# Design review: a minibinder for a Butyrivibrio leucine-rich repeat protein

The site on this target, a leucine-rich repeat-containing protein from Butyrivibrio, posed a problem of mixed chemistry. Its strands presented aromatic and aliphatic side chains, while nearby helices and loops carried many charged and polar ones. A helical binder of 63 residues had to accommodate both.

Target sequence, possibly one domain of the protein: MFLYELVKDKKDNHEYIEITGYEGSVTDLVIPDEIDGVKVESIGSHAFSSRDDLKSVQIPETVRILRSYVFHNSRNLKKISLYDSIDDYYDGVVRQCDSLEEVDITINRSWFEVMRNFLSDSDRAIRFVIHDKFAAGNDHDMGKAEGSSIEAMLSFPGYVYDFNENTMARTIQFSIAGAGYAYRECVDRRKIDFRQYDSLFAKAMIDGGTICQDIAIGRLLYPLELEERFRASYAEYVRNNGTDILKRFIDLAAGNTEQLAFLGKLLEKDDKGNDRFSDNDIEKAVEYAATKDNPAVTSLFMEKTRKASVGSEFSFKF

Starting binder: NFFLFKMFLNIYTKLADDVPESQMDDLEEFILQLAIQYFKNRGLEFTDDDVEYFRKDMKDYRQ

Structure prediction before any mutation:
């Protein structure tokens, strides 16, 4: 049961609802866009702080205010879905959300403030899935979940910082390590600097890890403002790491229909008609899927790669 | 500098969970001076309004 207050806007005196909490257990929270005919426009300070039961939250387009620490320390919260309607972002909304890994955001007015602030609250790896405003035309169903067109998928690495007191010089030495801080600086209120984002991939590869797979895949699948030189670099990375990438997504697809659909998209030709993975990597991936006894994944590989195999001249050497 | 400013607030909240109440005022001052020095060393402004915001946010976290 939602806890809430009726608030009068100081500027025009219209009344709106501020959500202040939820009584009872909830795993997948869906915040309503109205209560008793009054719009939900705000989520109050600490409204969902320290909620170990929360795994996902959907915030409706009517919400324009996120007050301080809304989800602070909700350590199992993995996904937030919302809109670029947030005008007033206080502080710490997702601070210490240690499991937060994905944010789905629908952009209707080129306003990246909530994205910018979520990135400022977190030093961990996090992915933003940015939806086209035309694809999200339904008020309550968030359109993006059913027939939405993803415009961009941007993964941001984590970063670390350190303090070292220099007792000889009586100074404090502060340093930031890892690519994630520089990646965050690509996001401003009204724009994302895709050129700077793409230029950082070399730095991310020095740090390593599966985050590099997510960065490259996101940019190749949704190449918004992607320059050819960077497309070539990402494509080379995916081809050089194809077996590892495919094995990872085969494992993620086990018992997960969303991940199975995503793997299917990875196996499609790109927008220029090129294959993303070599025939050798596909062969190894099919063999791996067979060891996992996953017939849905095996069927997917046969469906998605058959046209490429049938339509091409194999010069495969044994 | 937005991300840099916010980063020091994030550092404060992480350290504050492990610091006894008797040392919290010292921690707040340490983090504030660390931020001021880092901004100064990079030629960035840290205004009196920034100091006030910083102190208020750290106090609000302790509640």
């Amino acid at each position: 049961m939602f806890l809430y207050e009726l608030v009068k806007d100081k500027k025009d005196n219209h009344e709106y609802i501020e959500i202040t909490g939820y009584e009872g257990s909830v795993t997948d929270l869906v915040i309503p866009d109205e209560i008793d005919g009054v719009k939900v426009e705000s989520i109050g300070s600490h409204a969902f702080s320290s909620r170990d039961d929360l795994k996902s939250v959907q915030i409706p387009e009517t919400v324009r205010i996120l007050r301080s620490y809304v989800f602070h320390n909700s350590r199992n919260l993995k996904k937030i879905s919302l809109y670029d309607s947030i005008d007033d972002y206080y502080d710490g909304v997702v601070r210490q959300c240690d499991s937060l890994e994905e944010v789905d955001i629908t952009i209707n007015r080129s306003w990246f403030e909530v994205m910018r602030n979520f990135l400022s609250d977190s030093d961990r790896a996090i992915r933003f899935v940015i939806h086209d405003k035309f694809a999200a035309g339904n008020d309550h169903d968030m359109g993006k979940a059913e027939g939405s067109s993803i415009e961009a998928m941007l993964s941001f690495p984590g970063y670390v910082y350190d303090f070292n007191e220099n007792t000889m010089a009586r100074t404090i030495q502060f340093s930031i390590a890892g690519a994630g801080y520089a990646y965050r600086e690509c996001v401003d209120r009204r724009k994302i600097d895709f050129r700077q984002y793409d230029s950082l991939f070399a730095k991310a590869m020095i740090d390593g890890g599966t985050i590099c797979q997510d960065i490259a895949i996101g940019r190749l699948l949704y190449p918004l403002e992607l320059e050819e030189r960077f497309r070539a670099s990402y494509a080379e990375y995916v081809r050089n790491n194809g077996t590892d990438i495919l094995k990872r997504f085969i494992d993620l697809a086990a018992g997960n229909t969303e991940q199975l659909a995503f793997l299917g998209k990875l196996l499609e030709k790109d927008d220029k008609g090129n294959d993303r993975f070599s025939d050798n990597d596909i062969e190894k991936a099919v063999e791996y899927a067979a060891t996992k006894d996953n017939p849905a994944v095996t069927s997917l590989f046969m469906e998605k790669t058959r046209k490429a195999s049938v339509g091409s001249e194999f010069s495969f050497k044994f | 500098n937005f991300f840099l400013f916010k980063m020091f607030l994030n550092i404060y909240t992480k350290l504050a969970d492990d610091v006894p109440e008797s040392q919290m005022d010292d921690l707040e001052e340490f983090i504030l001076q660390l931020a001021i020095q880092y901004f100064k060393n990079r030629g960035l402004e840290f205004t009196d309004d920034d100091v006030e915001y910083f102190r208020k946010d750290m106090k609000d976290y302790r509640q």

All structures and effects on binding were computational predictions, and none was measured.

## Step 1: M7P

M7P was predicted to make a looser binder than the starting design, which was retained. In the binder's first helix, M7 had rested against target Y159, F174 and I176. Proline kept Y159 and I176 but traded F174 for Y161. Its short ring and inability to donate a helical hydrogen bond may both have cost it.

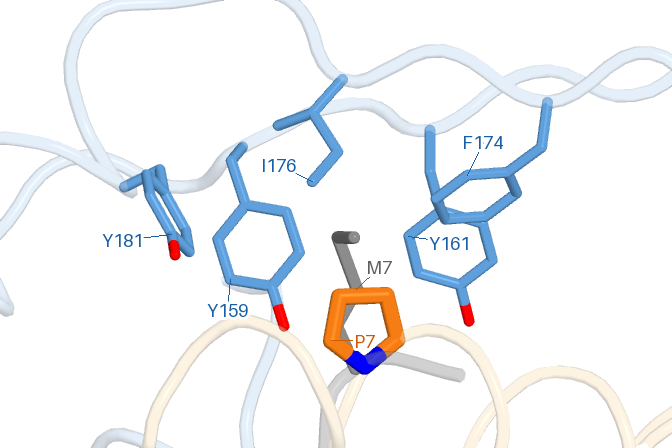
M7P, with the old side chain in gray, the new one in orange, and target Y159, Y161, F174 and I176 in blue. Here and below, any dashes link polar atoms that lie close in one sampled model; the discussion ignores those that don't recur across predictions.

## Step 2: Y61F

The Y61F variant's predicted engagement with the target intensified, making it the best design so far. Both rings lay against target Y69 and H72 from the third helix. With the hydroxyl gone, the backbones of binder F61 and D60 hydrogen-bonded to target H46, and binder T13 and D57 gained packing against target Y69. The plainer ring may have let this region settle closer.

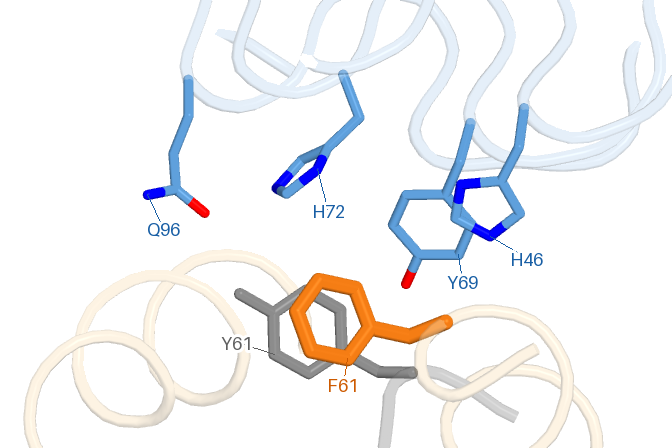
Y61F beside target H46, Y69 and H72.

## Step 3: F2Q+I11K

Per the model, F2Q+I11K severely impaired recognition compared with the best design so far, and the pair was dropped. Binder F2 had covered target R116, N117 and S120, whereas glutamine found no lasting partner. Binder K11 kept target Y161 and F163 and formed a salt bridge with D162, but lost F174. Neighboring binder F3 and L4 also shed contacts. The new ion pair apparently could not repay the lost packing, though neither change was tested alone.

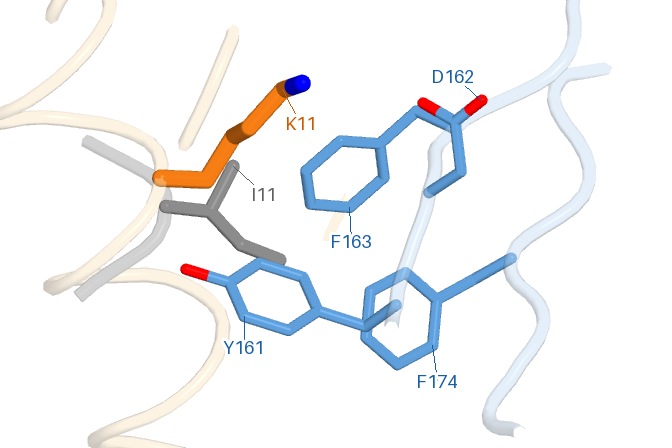
I11K among target Y161, D162, F163 and F174.

## Step 4: N10Q

In the prediction, N10Q behaved as a binder roughly equivalent to the best design so far, and it was not adopted. The longer amide gave up target R95, kept D121 and the hydrogen bond to the S120 backbone, and reached the backbone of D123. One polar contact seemed to have replaced another.

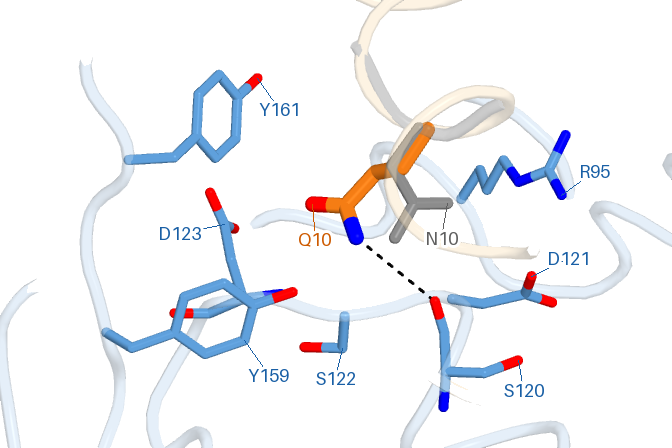
N10Q near target R95, S120, D121 and D123.

## Step 5: F61W

F61W produced looser computed binding than the best design so far, so phenylalanine stayed. Tryptophan still met target Y69 and H72, but its backbone hydrogen bond to H46 disappeared, and binder T13 lost target Y69. Since tyrosine also trailed phenylalanine, this position appeared to suit the smallest of the three rings.

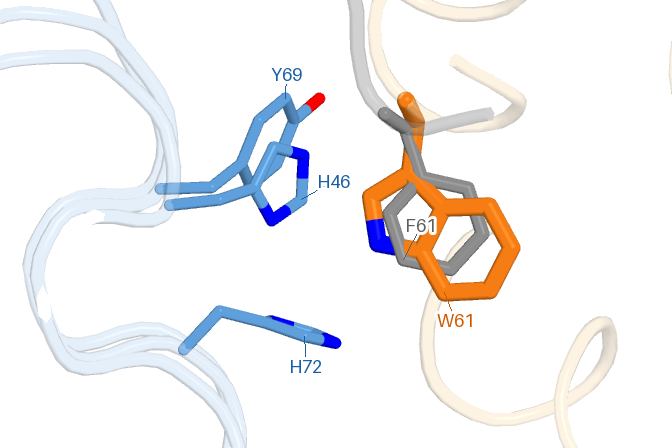
F61W with target H46, Y69 and H72.

## Step 6: F8K

The computed verdict on F8K was strongly detrimental against the best design so far, and it was discarded. Binder F8 had leaned on target F174. The variant could not be placed reliably, leaving its contacts unknown, but a charged amine was plausibly a poor substitute on this hydrophobic surface.

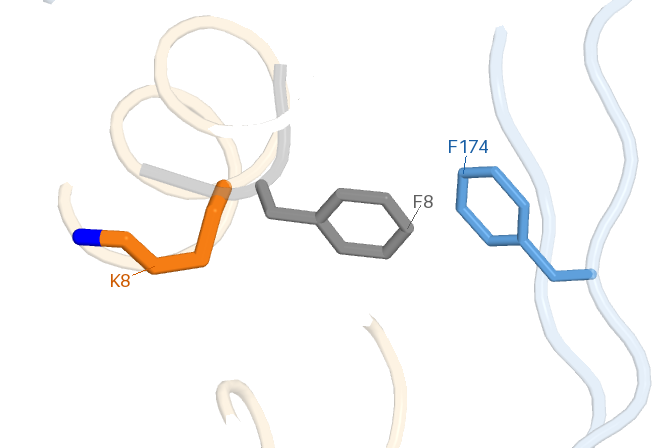
F8K laid onto the earlier design's pose, beside target F174.

## Step 7: N10F+L34I

N10F+L34I was predicted to make a tighter binder than the best design so far, and both changes were carried forward. Binder F10 exchanged the asparagine's hydrogen bonds for packing along target D121, S122 and D123. In the second helix, I34 reached target F163, I172 and F174, where leucine in the preceding design had met only I172. Binder I31 also gained target F163. Broader packing probably outweighed the lost hydrogen bonds, but the credit could not be divided between the changes.

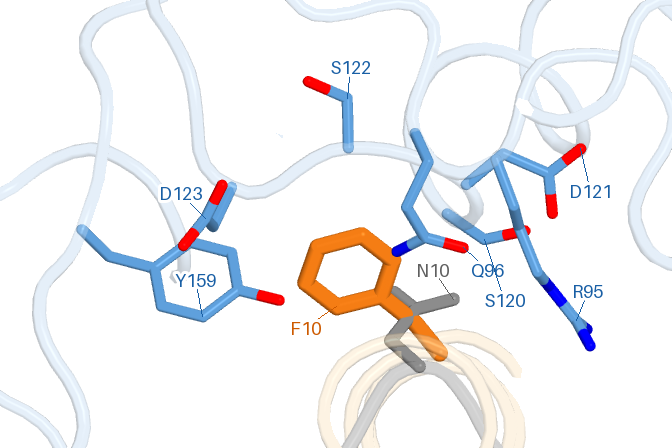
N10F alongside target R95, D121, S122 and D123.

## Step 8: K6M

The K6M variant's modelled engagement faded sharply relative to the best design so far, and lysine was kept. Binder K6 had formed a salt bridge with target D91 and a hydrogen bond with N117. Methionine could supply neither, which may explain why no dependable bound arrangement emerged.

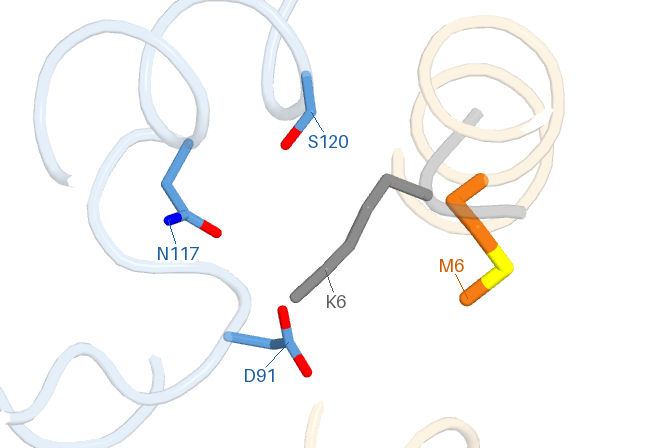
K6M laid onto the earlier design's pose, with target D91, N117 and S120.

## Step 9: Q63R

Per the model, Q63R probably impaired recognition relative to the best design so far, and it was set aside. The binder's terminal glutamine had only grazed target H46, and arginine held no consistent contact. Elsewhere, binder I31 lost target F163, and binder Y53 lost its hydrogen bond to target D91. The local contacts did not explain the result.

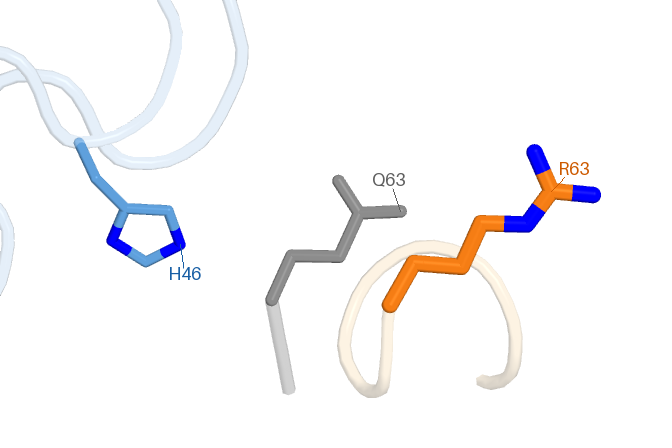
Q63R near target H46.

## Step 10: F8W+I31K

F8W+I31K behaved in the prediction as a badly compromised binder next to the best design so far, and neither change was kept. Binder F8 and I31 had contacted target F174 and F163, respectively, and the variant's placement was uncertain. Extra bulk at position 8, a charge at position 31, or both could have disrupted packing against the strands.

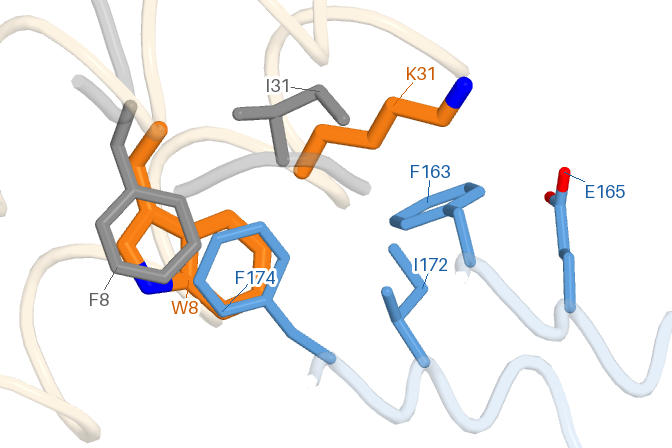
F8W+I31K with target F163, E165, I172 and F174.

## Step 11: L9R

L9R produced far looser predicted binding than the best design so far and was rejected. Binder L9, in the first helix, had only brushed target D91 and R95, and the variant gave no trustworthy complex. Although arginine might have paired with D91, crowding or repulsion from R95 may have prevailed.

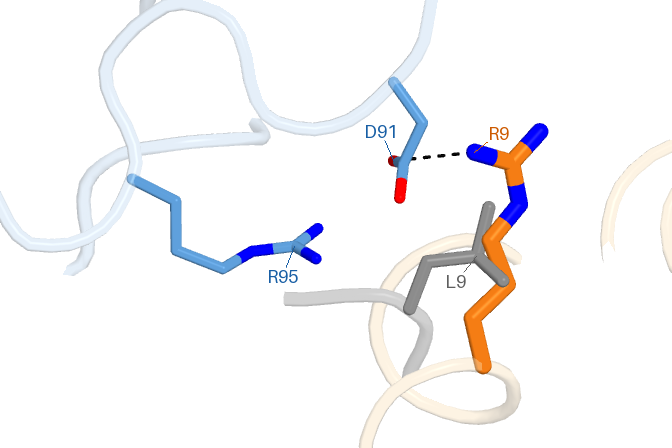
L9R near target D91 and R95.

## Step 12: L9A

The computed verdict on L9A was beneficial, and it replaced the best design so far. Alanine made only glancing contact with target R95, while binder K14 gained packing against target Y161 and binder D60 against target Y69. Together with the arginine result, this suggested that a small residue here let other positions seat better.

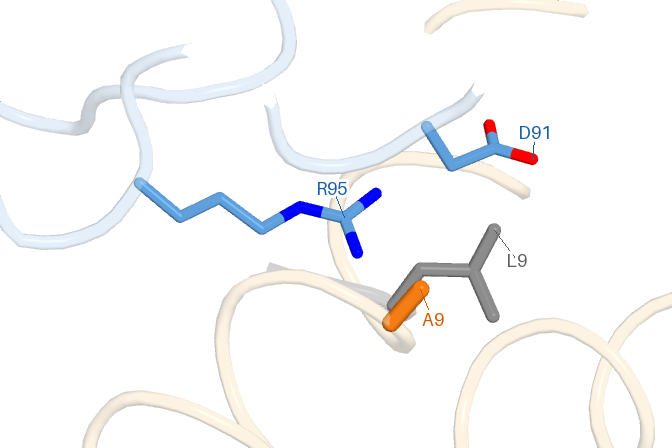
L9A near target D91 and R95.

## Step 13: F3L+D57N

F3L+D57N was predicted to make a much looser binder than the best design so far, and the pair was dropped. Leucine at binder position 3 kept target S120, Y181, R184 and E185 but lost R116 and L119. In the third helix, N57 removed a like-charge approach to target D91 and hydrogen-bonded to Y69, D91 and R95, but forfeited the R95 salt bridge. Either the smaller side chain or the missing charge could have been responsible.

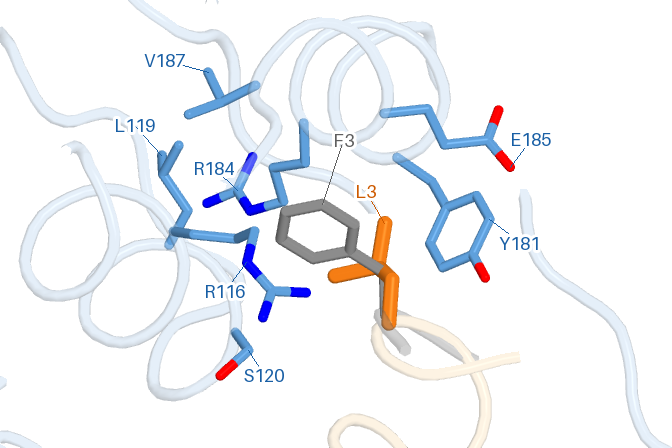
F3L among target R116, L119, S120, Y181, R184 and E185.

## Step 14: F2V

The F2V variant's predicted engagement fell far below that of the best design so far, so F2 remained. The binder's ring had spanned target R116, N117 and S120, and with valine no reliable placement was found. The short, branched side chain probably could not cover that stretch of helix.

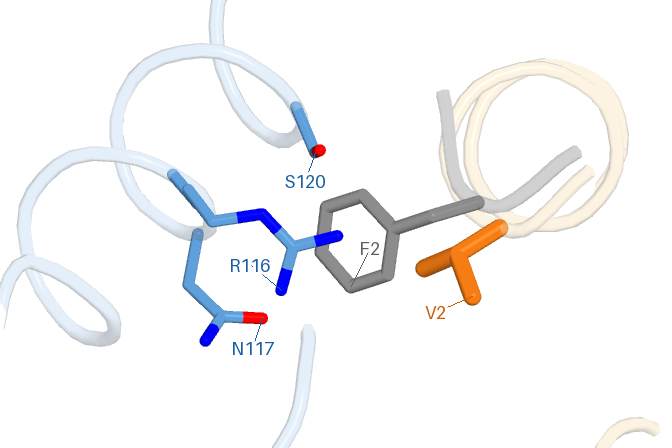
F2V beside target R116, N117 and S120.

## L9A+N10F+L34I+Y61F

The best design overall carried these four changes. It ranked far above the start, and its interface was predicted with confidence.

Final binder: NFFLFKMFAFIYTKLADDVPESQMDDLEEFILQIAIQYFKNRGLEFTDDDVEYFRKDMKDFRQ

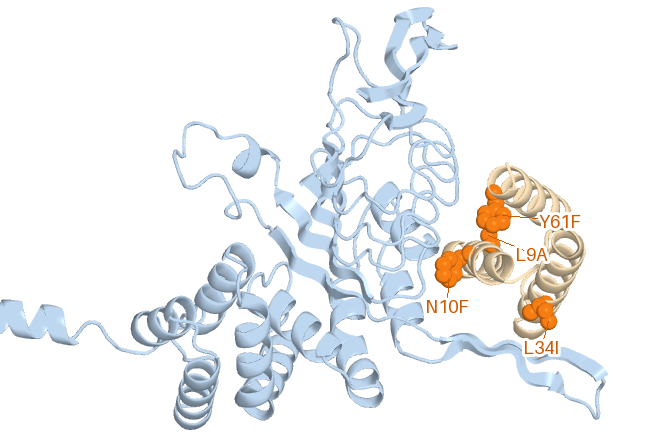
The final complex, with the target in pale blue, the binder in pale orange, and the side chains of L9A+N10F+L34I+Y61F as orange spheres.

## What the target wants from a binder

The predictions favored a first helix with phenylalanines at positions 2 and 3 against the target's helices, and a lysine at 6 paired with target D91. Nonpolar binder M7, F8 and I11, joined by F30, I31 and I34, covered the target's strands around F163 and F174. Single changes supported F2, K6, M7 and F8. The cases for F3, F10, I11, I31, I34 and the salt-bridging D57 rested on paired changes, and F30 was never varied.

The predictions also preferred a small side chain at binder position 9, and phenylalanine over larger rings at 61. They disfavored proline at 7, valine at 2, loss of the charge at 6, arginine at 9 or 63, and lysine facing the hydrophobic strands, most clearly at 8.